# Editing a Two-Helix Minibinder against a Pseudouridine Synthase

## The starting design and how it sits

The target is a pseudouridine synthase from Bacteroidota, possibly a single domain of the full protein. Enzymes of this family convert uridine in RNA to pseudouridine. The binder is a 76-residue minibinder whose two helices both face the target.

Target sequence: MVYILLNKPKDYITTTDDPQERRTVMHLVAKATNERIYPVGRLDRNTTGLLLLTNDGNLAEKLSHPRNNISKIYNVELNKNLTQGDFNKIQFGLQLEDGLIKPDDISYVQGASKREIGIQIHSGKNRIVRRIFESLGYDVIKLDRVVYANLTKKDLTRGRWRYIDDRELIQLKHLIK

Starting binder sequence: DEEREARRARRDRLLSEQFYARYLLERAERRHRRGEASDEELARARRRAHGLFVAWMAVLRLDRQDDDADEARRRR

This is the structural model for those sequences.
Amino acid sequence: MVYILLNKPKDYITTTDDPQERRTVMHLVAKATNERIYPVGRLDRNTTGLLLLTNDGNLAEKLSHPRNNISKIYNVELNKNLTQGDFNKIQFGLQLEDGLIKPDDISYVQGASKREIGIQIHSGKNRIVRRIFESLGYDVIKLDRVVYANLTKKDLTRGRWRYIDDRELIQLKHLIK
Amino acid sequence: DEEREARRARRDRLLSEQFYARYLLERAERRHRRGEASDEELARARRRAHGLFVAWMAVLRLDRQDDDADEARRRR
């Protein structure tokens, strides 16, 4: 089995084949293995950061299943400062069109403007982080997934990939049922 | 250099502590739903997990700057 972590750059899509011949994440990991691998979940074209790729279909299915509650942490940059009032609304929980969403945690980023937000969330719903801020009238200028489950950007710069080590894989398997 | 390594080591320690604090918080939440943990015990677990999250996000800003620089180079 192959397990690859990519620090996805901007402007790459998370499909295995694009009829419009756009750049895909598969191009970035082409030399990692001869095995057919596919992304676990999706990051939007303009979302950057951690993306897992594997040929382990059982693990991929379990990681995507809502029951397993896989946590993610994002660094968000908005078009304008997040007001304290809107920060509090997100922290309390927001009713979106497809249900209530409450992040596990949210903070301003110390040393940065109030446009920069850290948010921890376990939902895998489509574009959930973007929709949270968009619902309050903000544009998401940058969105970077800095943690996926137990996986981090350790030894992993933008546009590069690495193999997941044995300890990381064992820990990841313990997070699912 | 030594300063850069120290910052990365601090980041990794904070992340490990944050994961553990999140685990303890989830346990406290389950116990609280069963009536086995007080409101104060739950609040303390929440404050610890949040404090570590805030500290870690502050350190992570430097990694973001490095990633932005790397991405700019790739566009050339």
């Amino acid at each position: 089995m192959v397990y690859i972590l990519l620090n996805k750059p901007k402007d790459y899509i998370t499909t295995t084949d694009d009829p419009q011949e756009r750049r895909t994440v598969m191009h970035l990991v082409a030399k990692a293995t001869n095995e057919r691998i596919y992304p676990v979940g999706r990051l939007d074209r303009n979302t950057t950061g951690l993306l897992l790729l594997t040929n382990d279909g059982n693990l991929a299915e379990k990681l995507s299943h809502p029951r397993n509650n896989i946590s993610k942490i994002y660094n968000v940059e908005l078009n304008k400062n997040l007001t304290q009032g809107d920060f509090n609304k997100i922290q309390f929980g927001l009713q979106l069109e497809d249900g209530l969403i409450k992040p596990d945690d949210i903070s301003y980023v110390q040393g940065a403007s109030k446009r920069e937000i850290g948010i921890q969330i376990h939902s895998g719903k489509n574009r959930i982080v973007r929709r949270i801020f968009e619902s309050l009238g903000y544009d998401v200028i940058k969105l970077d997934r800095v943690v996926y489950a137990n996986l981090t950007k350790k030894d992993l710069t933008r546009g590069r990939w690495r193999y997941i080590d044995d300890r990381e894989l064992i820990q990841l398997k313990h997070l699912i049922k | 250099d030594e300063e850069r390594e120290a910052r990365r080591a601090r980041r990794d320690r904070l992340l490990s502590e944050q994961f553990y604090a999140r685990y303890l918080l989830e346990r406290a939440e389950r116990r609280h739903r069963r009536g086995e943990a007080s409101d104060e015990e739950l609040a303390r677990a929440r404050r610890r997990a949040h404090g570590l999250f805030v500290a870690w996000m502050a350190v992570l800003r430097l990694d973001r700057q490095d990633d932005d620089a790397d991405e700019a180079r790739r566009r050339r």

All the structures and binding outcomes below come from computation; none has been measured in an experiment.

The binder lies against target strands that include Ile73 to Asn75, Asp105 to Ser107, Gly118 to Gln120 and Val146 to Val147, together with neighbouring loops. At the centre, binder Phe53 covers target Ile73, Asp105, Ile106, Ser107, Gly118, Ile119 and Gln120. Around it, binder Trp56, Met57 and Leu60 on helix 2 and Leu15 and Phe19 on helix 1 add further, largely nonpolar contacts.

Charge frames this core. Binder Arg22 pairs with target Asp105, and binder Arg64 with target Glu77 and Glu116. Towards the end of helix 2, binder Asp67 and Glu71 pair with target Arg158. Each mutant below is compared with the baseline, the best design at that point.

## R8K/A49L/F53M/R74P

The mutant R8K/A49L/F53M/R74P is predicted to bind far more weakly, and the starting design remains the baseline. In the baseline, Phe53 fills the centre of the interface, Arg74 hydrogen-bonds to the backbone of target Arg158, Ala49 only grazes target Asp105, and Arg8 has no steady contact. The model finds no reliable placement for the mutant, so its new contacts cannot be read. Methionine's lack of an aromatic ring at position 53 may contribute, but the four edits cannot be separated.

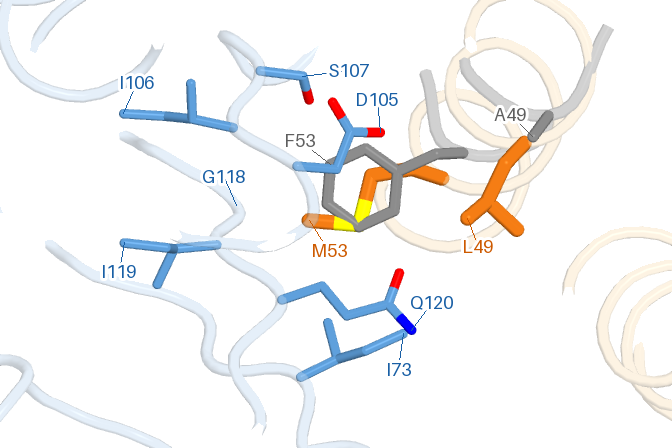
Binder edits F53M and A49L near target Ile73, Asp105, Ile106, Ser107, Gly118, Ile119 and Gln120, with the old side chains gray, the new ones orange and the target's residues blue. The close-ups each come from a single predicted structure, whose polar contacts are dashed; the description keeps to bonds found in a majority of the models.

## R22L/M57Q/A58H/R64M

R22L/M57Q/A58H/R64M is predicted to bind more weakly than the baseline, which stays in place. Leu22 loses the salt bridge to target Asp105 and the hydrogen bonds to Gln120 and the backbone of Asp104. Gln57 leaves target Asn75 and Gly118 for Val109, while Met64 gives up Asn75, Glu77 and Glu116 and rests on Asp144. His58 does gain a hydrogen bond to the backbone of target Gln110. One plausible cost is the polar glutamine at position 57, where a nonpolar side chain had covered Gly118.

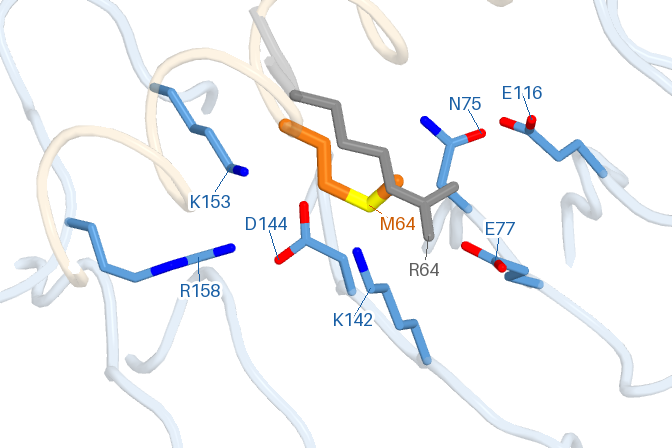
Binder edit R64M near target Asn75, Glu77, Glu116, Lys142, Asp144, Lys153 and Arg158.

## R22E/H50S/F53I/D67G

Predicted binding falls far below the baseline for R22E/H50S/F53I/D67G, so the starting design is kept again. The edits touch baseline Arg22 and His50, which both contact target Asp105, the central Phe53, and Asp67, which pairs with target Lys153 and Arg158. No dependable pose emerges to show what replaces these contacts. Glu22 would bring negative charge towards target Asp104 and Asp105, a likely source of repulsion, though the other edits may matter as much.

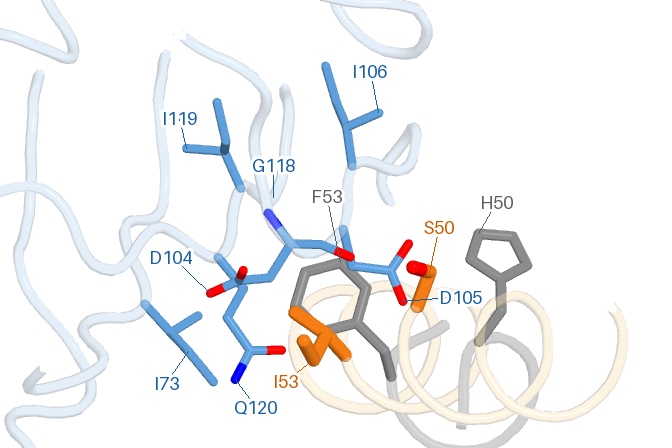
Binder edits F53I and H50S, laid onto the earlier design's pose, near target Ile73, Asp104, Asp105, Ile106, Gly118, Ile119 and Gln120.

## M57Y/A58L/R64Y

M57Y/A58L/R64Y is predicted to bind far more weakly, leaving the baseline unchanged. Baseline Met57 lies on target Asn75 and Gly118, Ala58 grazes Gln110, and Arg64 contacts Asn75 and pairs with Glu77 and Glu116. The mutant's placement is too uncertain to reveal new contacts. All three edits introduce larger or aromatic side chains, but the prediction does not show which of them, if any, is responsible.

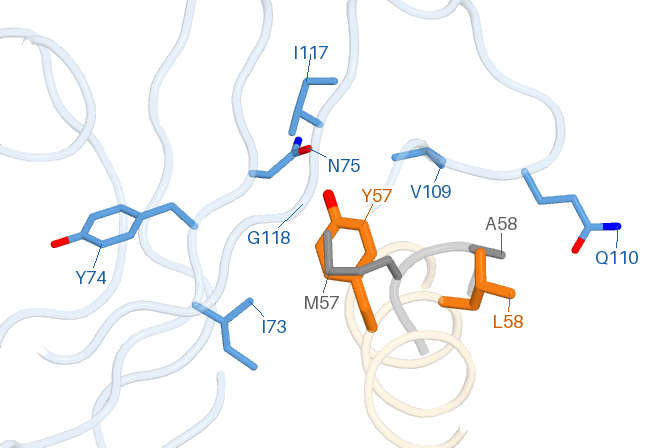
Binder edits M57Y and A58L near target Ile73, Tyr74, Asn75, Val109, Gln110, Ile117 and Gly118.

## M57F

The single edit M57F is predicted to bind more tightly, and it becomes the new baseline. Met57 touches target Asn75 and Gly118; Phe57 keeps both and adds Ile73 and Tyr74. Elsewhere, Arg22 loses its hydrogen bond to target Gln120 and Arg64 its salt bridge to Glu77. The broad nonpolar ring probably gains more at this surface than those polar contacts cost.

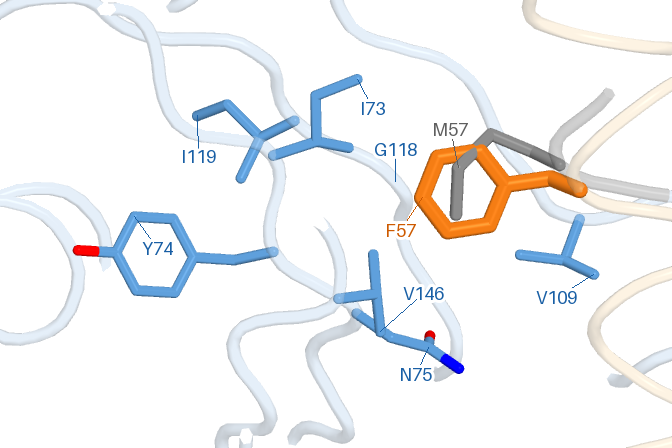
Binder edit M57F near target Ile73, Tyr74, Asn75, Val109, Gly118, Ile119 and Val146.

## F19L

With F19L alone, the mutant is predicted to bind far more weakly, and the M57F design stays the baseline. Phe19, on helix 1, lies across target Val147, Asn150 and Thr152. Leu19 only brushes Ala149 and Asn150. A salt bridge gained between binder Asp67 and target Lys153 does not make up the difference. Leucine's smaller side chain, without an aromatic ring, probably covers too little of this patch.

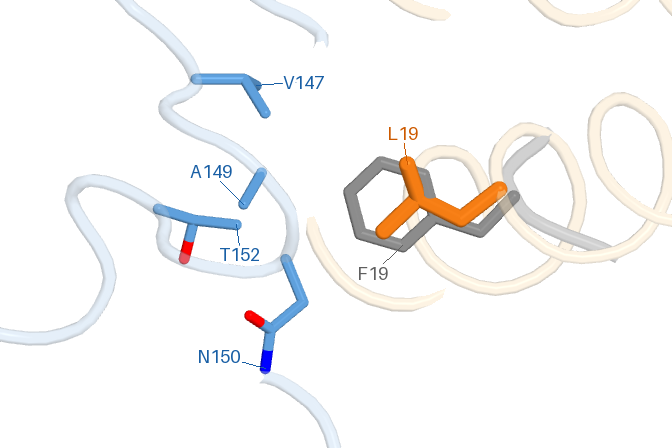
Binder edit F19L near target Val147, Ala149, Asn150 and Thr152.

## Q18R/R22Q/W56Y/D67E

Q18R/R22Q/W56Y/D67E is predicted to bind more tightly and replaces the baseline. Arg18 keeps the hydrogen bond to target Gln120 and adds a salt bridge to Asp105, while Glu67 forms one with Arg158. In exchange, Gln22 gives up the hydrogen bond to the backbone of target Asp104, and Tyr56 keeps Val146 but loses Ile73 and Val147. The two new pairs of opposite charge may explain the gain, though the edits are not tested apart.

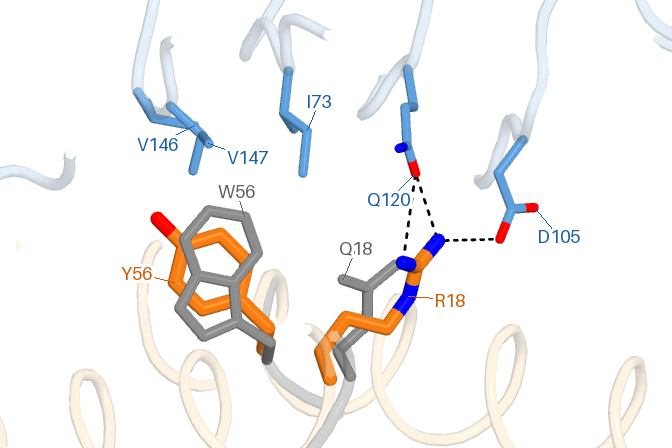
Binder edits W56Y and Q18R near target Ile73, Asp105, Gln120, Val146 and Val147.

## A6R

For A6R, predicted binding is about the same, and the baseline is retained. Position 6 lies on helix 1 without a steady target contact, either as alanine or as arginine. A side chain that does not reach the target has little direct means of changing the interface, which is consistent with the result.

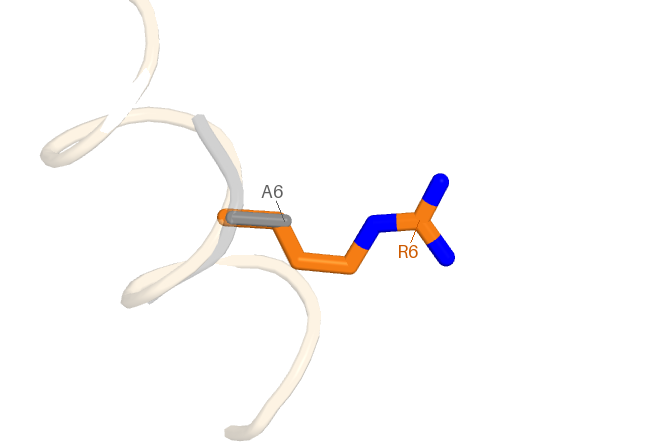
Binder edit A6R, with no target residue close enough to be drawn.

## H50N/F53G/V54H/E71Q

The mutant H50N/F53G/V54H/E71Q is predicted to bind far more weakly, so the baseline holds. In that baseline, His50 hydrogen-bonds to target Asp105, Phe53 fills the central patch, Val54 rests on Gln110, and Glu71 only skims Arg158. The mutant yields no trustworthy pose. Glycine at position 53 removes the entire aromatic side chain, a plausible major loss, but three other edits accompany it.

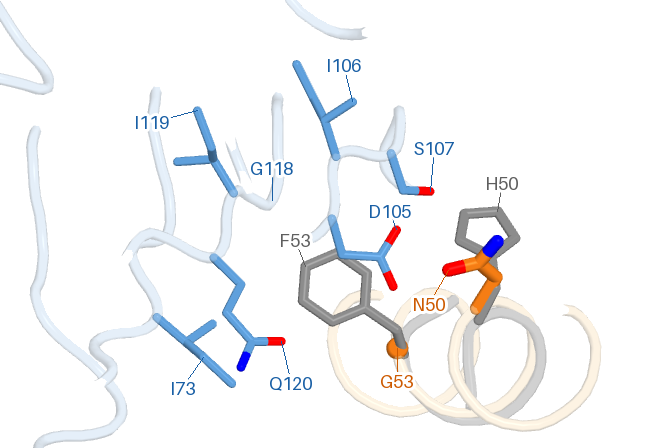
Binder edits F53G and H50N, laid onto the earlier design's pose, near target Ile73, Asp105, Ile106, Ser107, Gly118, Ile119 and Gln120.

## R47E/A49M/D63V

R47E/A49M/D63V is predicted to bind more tightly, and its edits are carried forward into the new baseline. The contacts do not explain why. Positions 47 and 63 on helix 2 make no steady target contact before or after, and position 49 merely grazes target Asp105 as either alanine or methionine. An effect within the binder is possible, but nothing here demonstrates one.

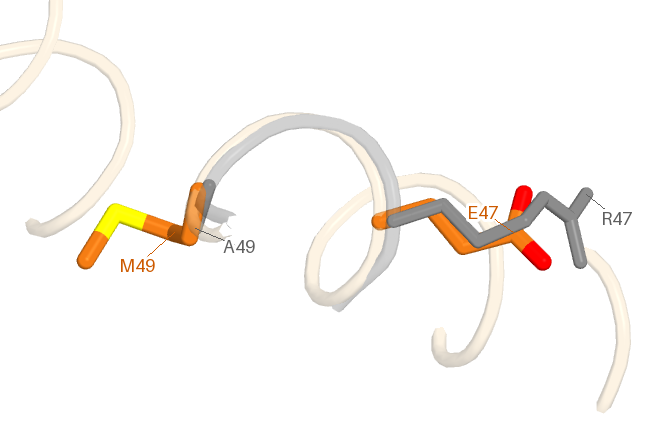
Binder edits A49M and R47E, with no target residue close enough to be drawn.

## F19L/V54T/F57L/D68E

F19L/V54T/F57L/D68E is predicted to bind far more weakly than the baseline, which is unchanged. Leu19 keeps target Asn150 but loses Val147 and Thr152. Leu57 keeps only Gly118 from a patch that also included Ile73, Tyr74, Asn75 and Val109. Thr54 slips from Gln110 to a light touch on Ser107, and Glu68 loses a marginal contact with Arg158. Replacing two aromatic rings with smaller leucines probably costs nonpolar contact; F19L was already harmful alone in an earlier baseline.

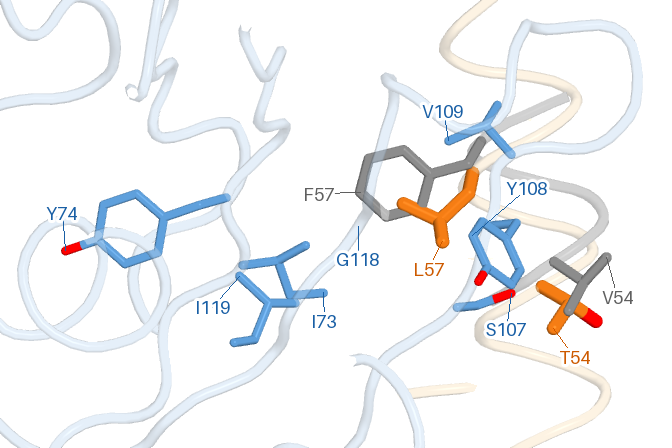
Binder edits F57L and V54T near target Ile73, Tyr74, Ser107, Tyr108, Val109, Gly118 and Ile119.

## R64E

R64E is predicted to bind about as tightly as the baseline, which is kept. Arg64 forms a salt bridge with target Asp144. Glu64 instead sits near that aspartate with like charge, but hydrogen-bonds to target Asn75. The new hydrogen bond may offset the unfavourable charge.

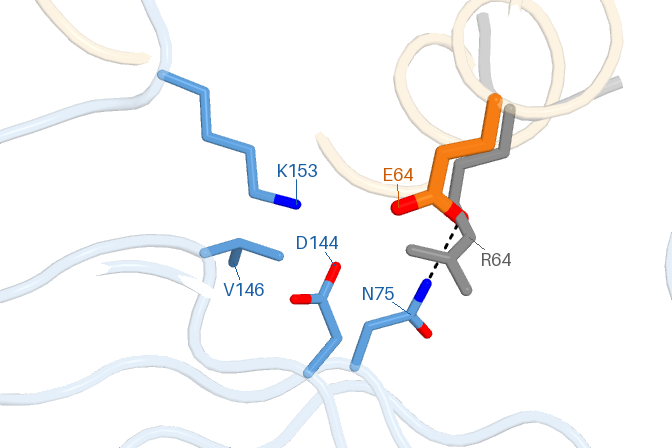
Binder edit R64E near target Asn75, Asp144, Val146 and Lys153.

## R18N/H50R/R61Y/E71A

Far weaker binding is predicted for R18N/H50R/R61Y/E71A, and the baseline stays. Its Arg18 pairs with target Asp105, where His50 also binds; Arg61 spans Val109, Gly111 and Ala112 and hydrogen-bonds to the backbone of Gly111; Glu71 pairs with Arg158. No reliable arrangement of the mutant shows what becomes of these contacts. Losing the charges at positions 18 and 71 is a plausible cost, but the shares of the four edits are unknown.

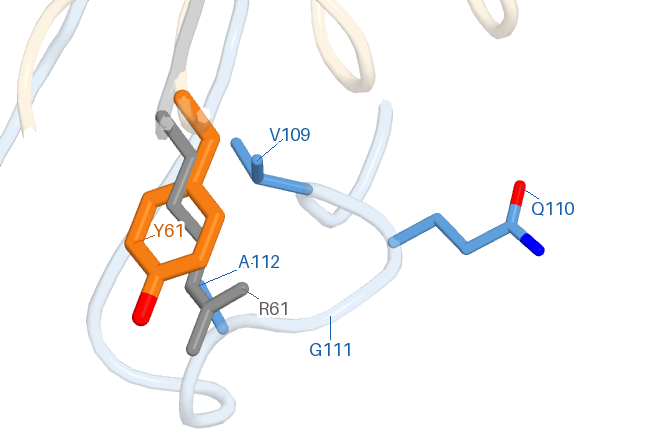
Binder edit R61Y near target Val109, Gln110, Gly111 and Ala112.

## L15Q/H50R/R61Q/E71W

L15Q/H50R/R61Q/E71W is predicted to bind far more weakly, and the baseline is again retained. Gln15 loses target Val147 but keeps Thr152. Gln61 keeps Val109 but loses Gly111 and Ala112. Arg50 gains a salt bridge to Asp105 as Arg18 loses its own, and Trp71 trades its charge pair with Arg158 for contacts with Pro9, Tyr12, Arg158 and Gly159. Polar glutamine is probably a poor substitute for leucine beside Val147, though this accounts for only part of a combined change.

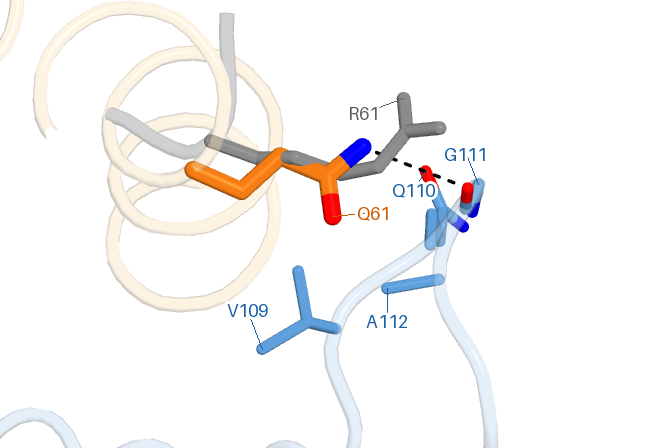
Binder edit R61Q near target Val109, Gln110, Gly111 and Ala112.

## F53S

F53S, tested alone, is predicted to bind far more weakly, leaving the baseline in place. Phe53 covers seven target residues, from Ile73 through Asp105 to Ser107 and Gly118 to Gln120; Ser53 retains only a hydrogen bond to Asp105. Binder His50 also loses its contacts with that aspartate. New polar contacts from Gln22 and Arg61 do not compensate. A small polar side chain probably cannot replace the broad nonpolar contact of phenylalanine.

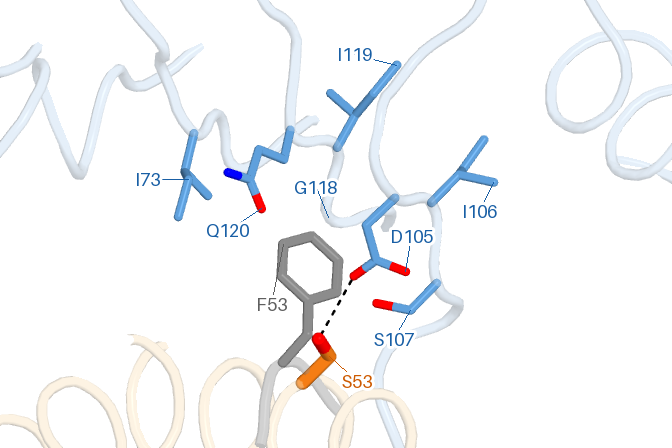
Binder edit F53S near target Ile73, Asp105, Ile106, Ser107, Gly118, Ile119 and Gln120.

## A37I

A37I is predicted to bind about as tightly as the baseline, which is not replaced. Position 37 is in the loop between the helices and has no steady target contact as either alanine or isoleucine. The extra nonpolar bulk therefore adds nothing visible at the interface.

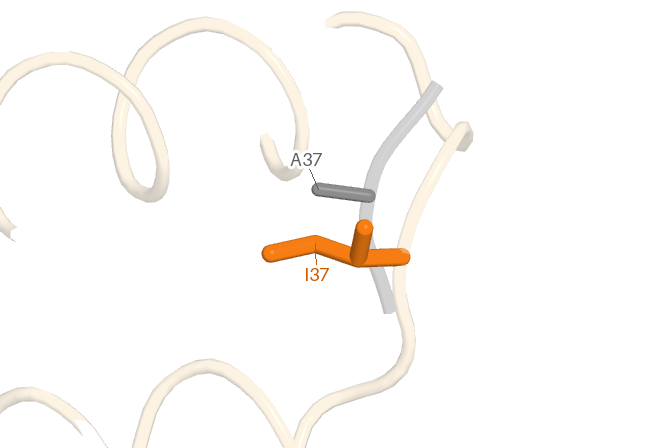
Binder edit A37I, with no target residue close enough to be drawn.

## The final design

The overall best is the baseline that carries M57F, Q18R/R22Q/W56Y/D67E and R47E/A49M/D63V. It is predicted to bind far more tightly than the starting design, with a confidently modelled interface.

Final binder sequence: DEEREARRARRDRLLSERFYAQYLLERAERRHRRGEASDEELARARERMHGLFVAYFAVLRLVRQDEDADEARRRR

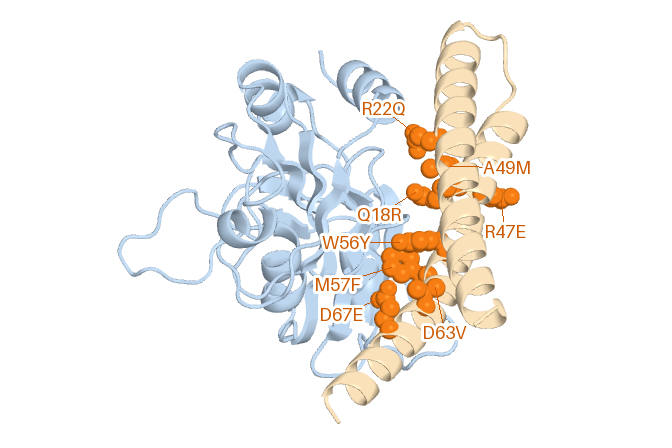
The whole final complex, with the target pale blue, the binder pale orange and the side chains that differ from the start shown as orange spheres.

## What this target wants from a binder

The predictions favor an aromatic, nonpolar core. Phenylalanine at binder position 53 has the strongest support: serine alone is far worse, and methionine, isoleucine and glycine all occur in mutants that fare badly. Phenylalanine at 19 is likewise favored over leucine for covering target Val147, Asn150 and Thr152. At 57, phenylalanine improves on methionine against Ile73, Tyr74, Asn75 and Gly118, while glutamine, tyrosine and leucine appear only in losing combinations.

Around that core, the predictions favor matching charge. Arginine at 18 suits target Asp105, and acidic residues at 67 and 71 suit Arg158, though these preferences rest on combined edits. Position 64 is more forgiving, since arginine and glutamate perform alike. Keeping His50, Leu15 and Arg61 is the cautious choice, as their replacements were never tested alone.

The main things to avoid are small or polar replacements in the aromatic core. Changes at positions 6 and 37, away from the target, have little predicted effect. Yet R47E/A49M/D63V helps without a visible contact reason, so distance from the interface does not make a position irrelevant.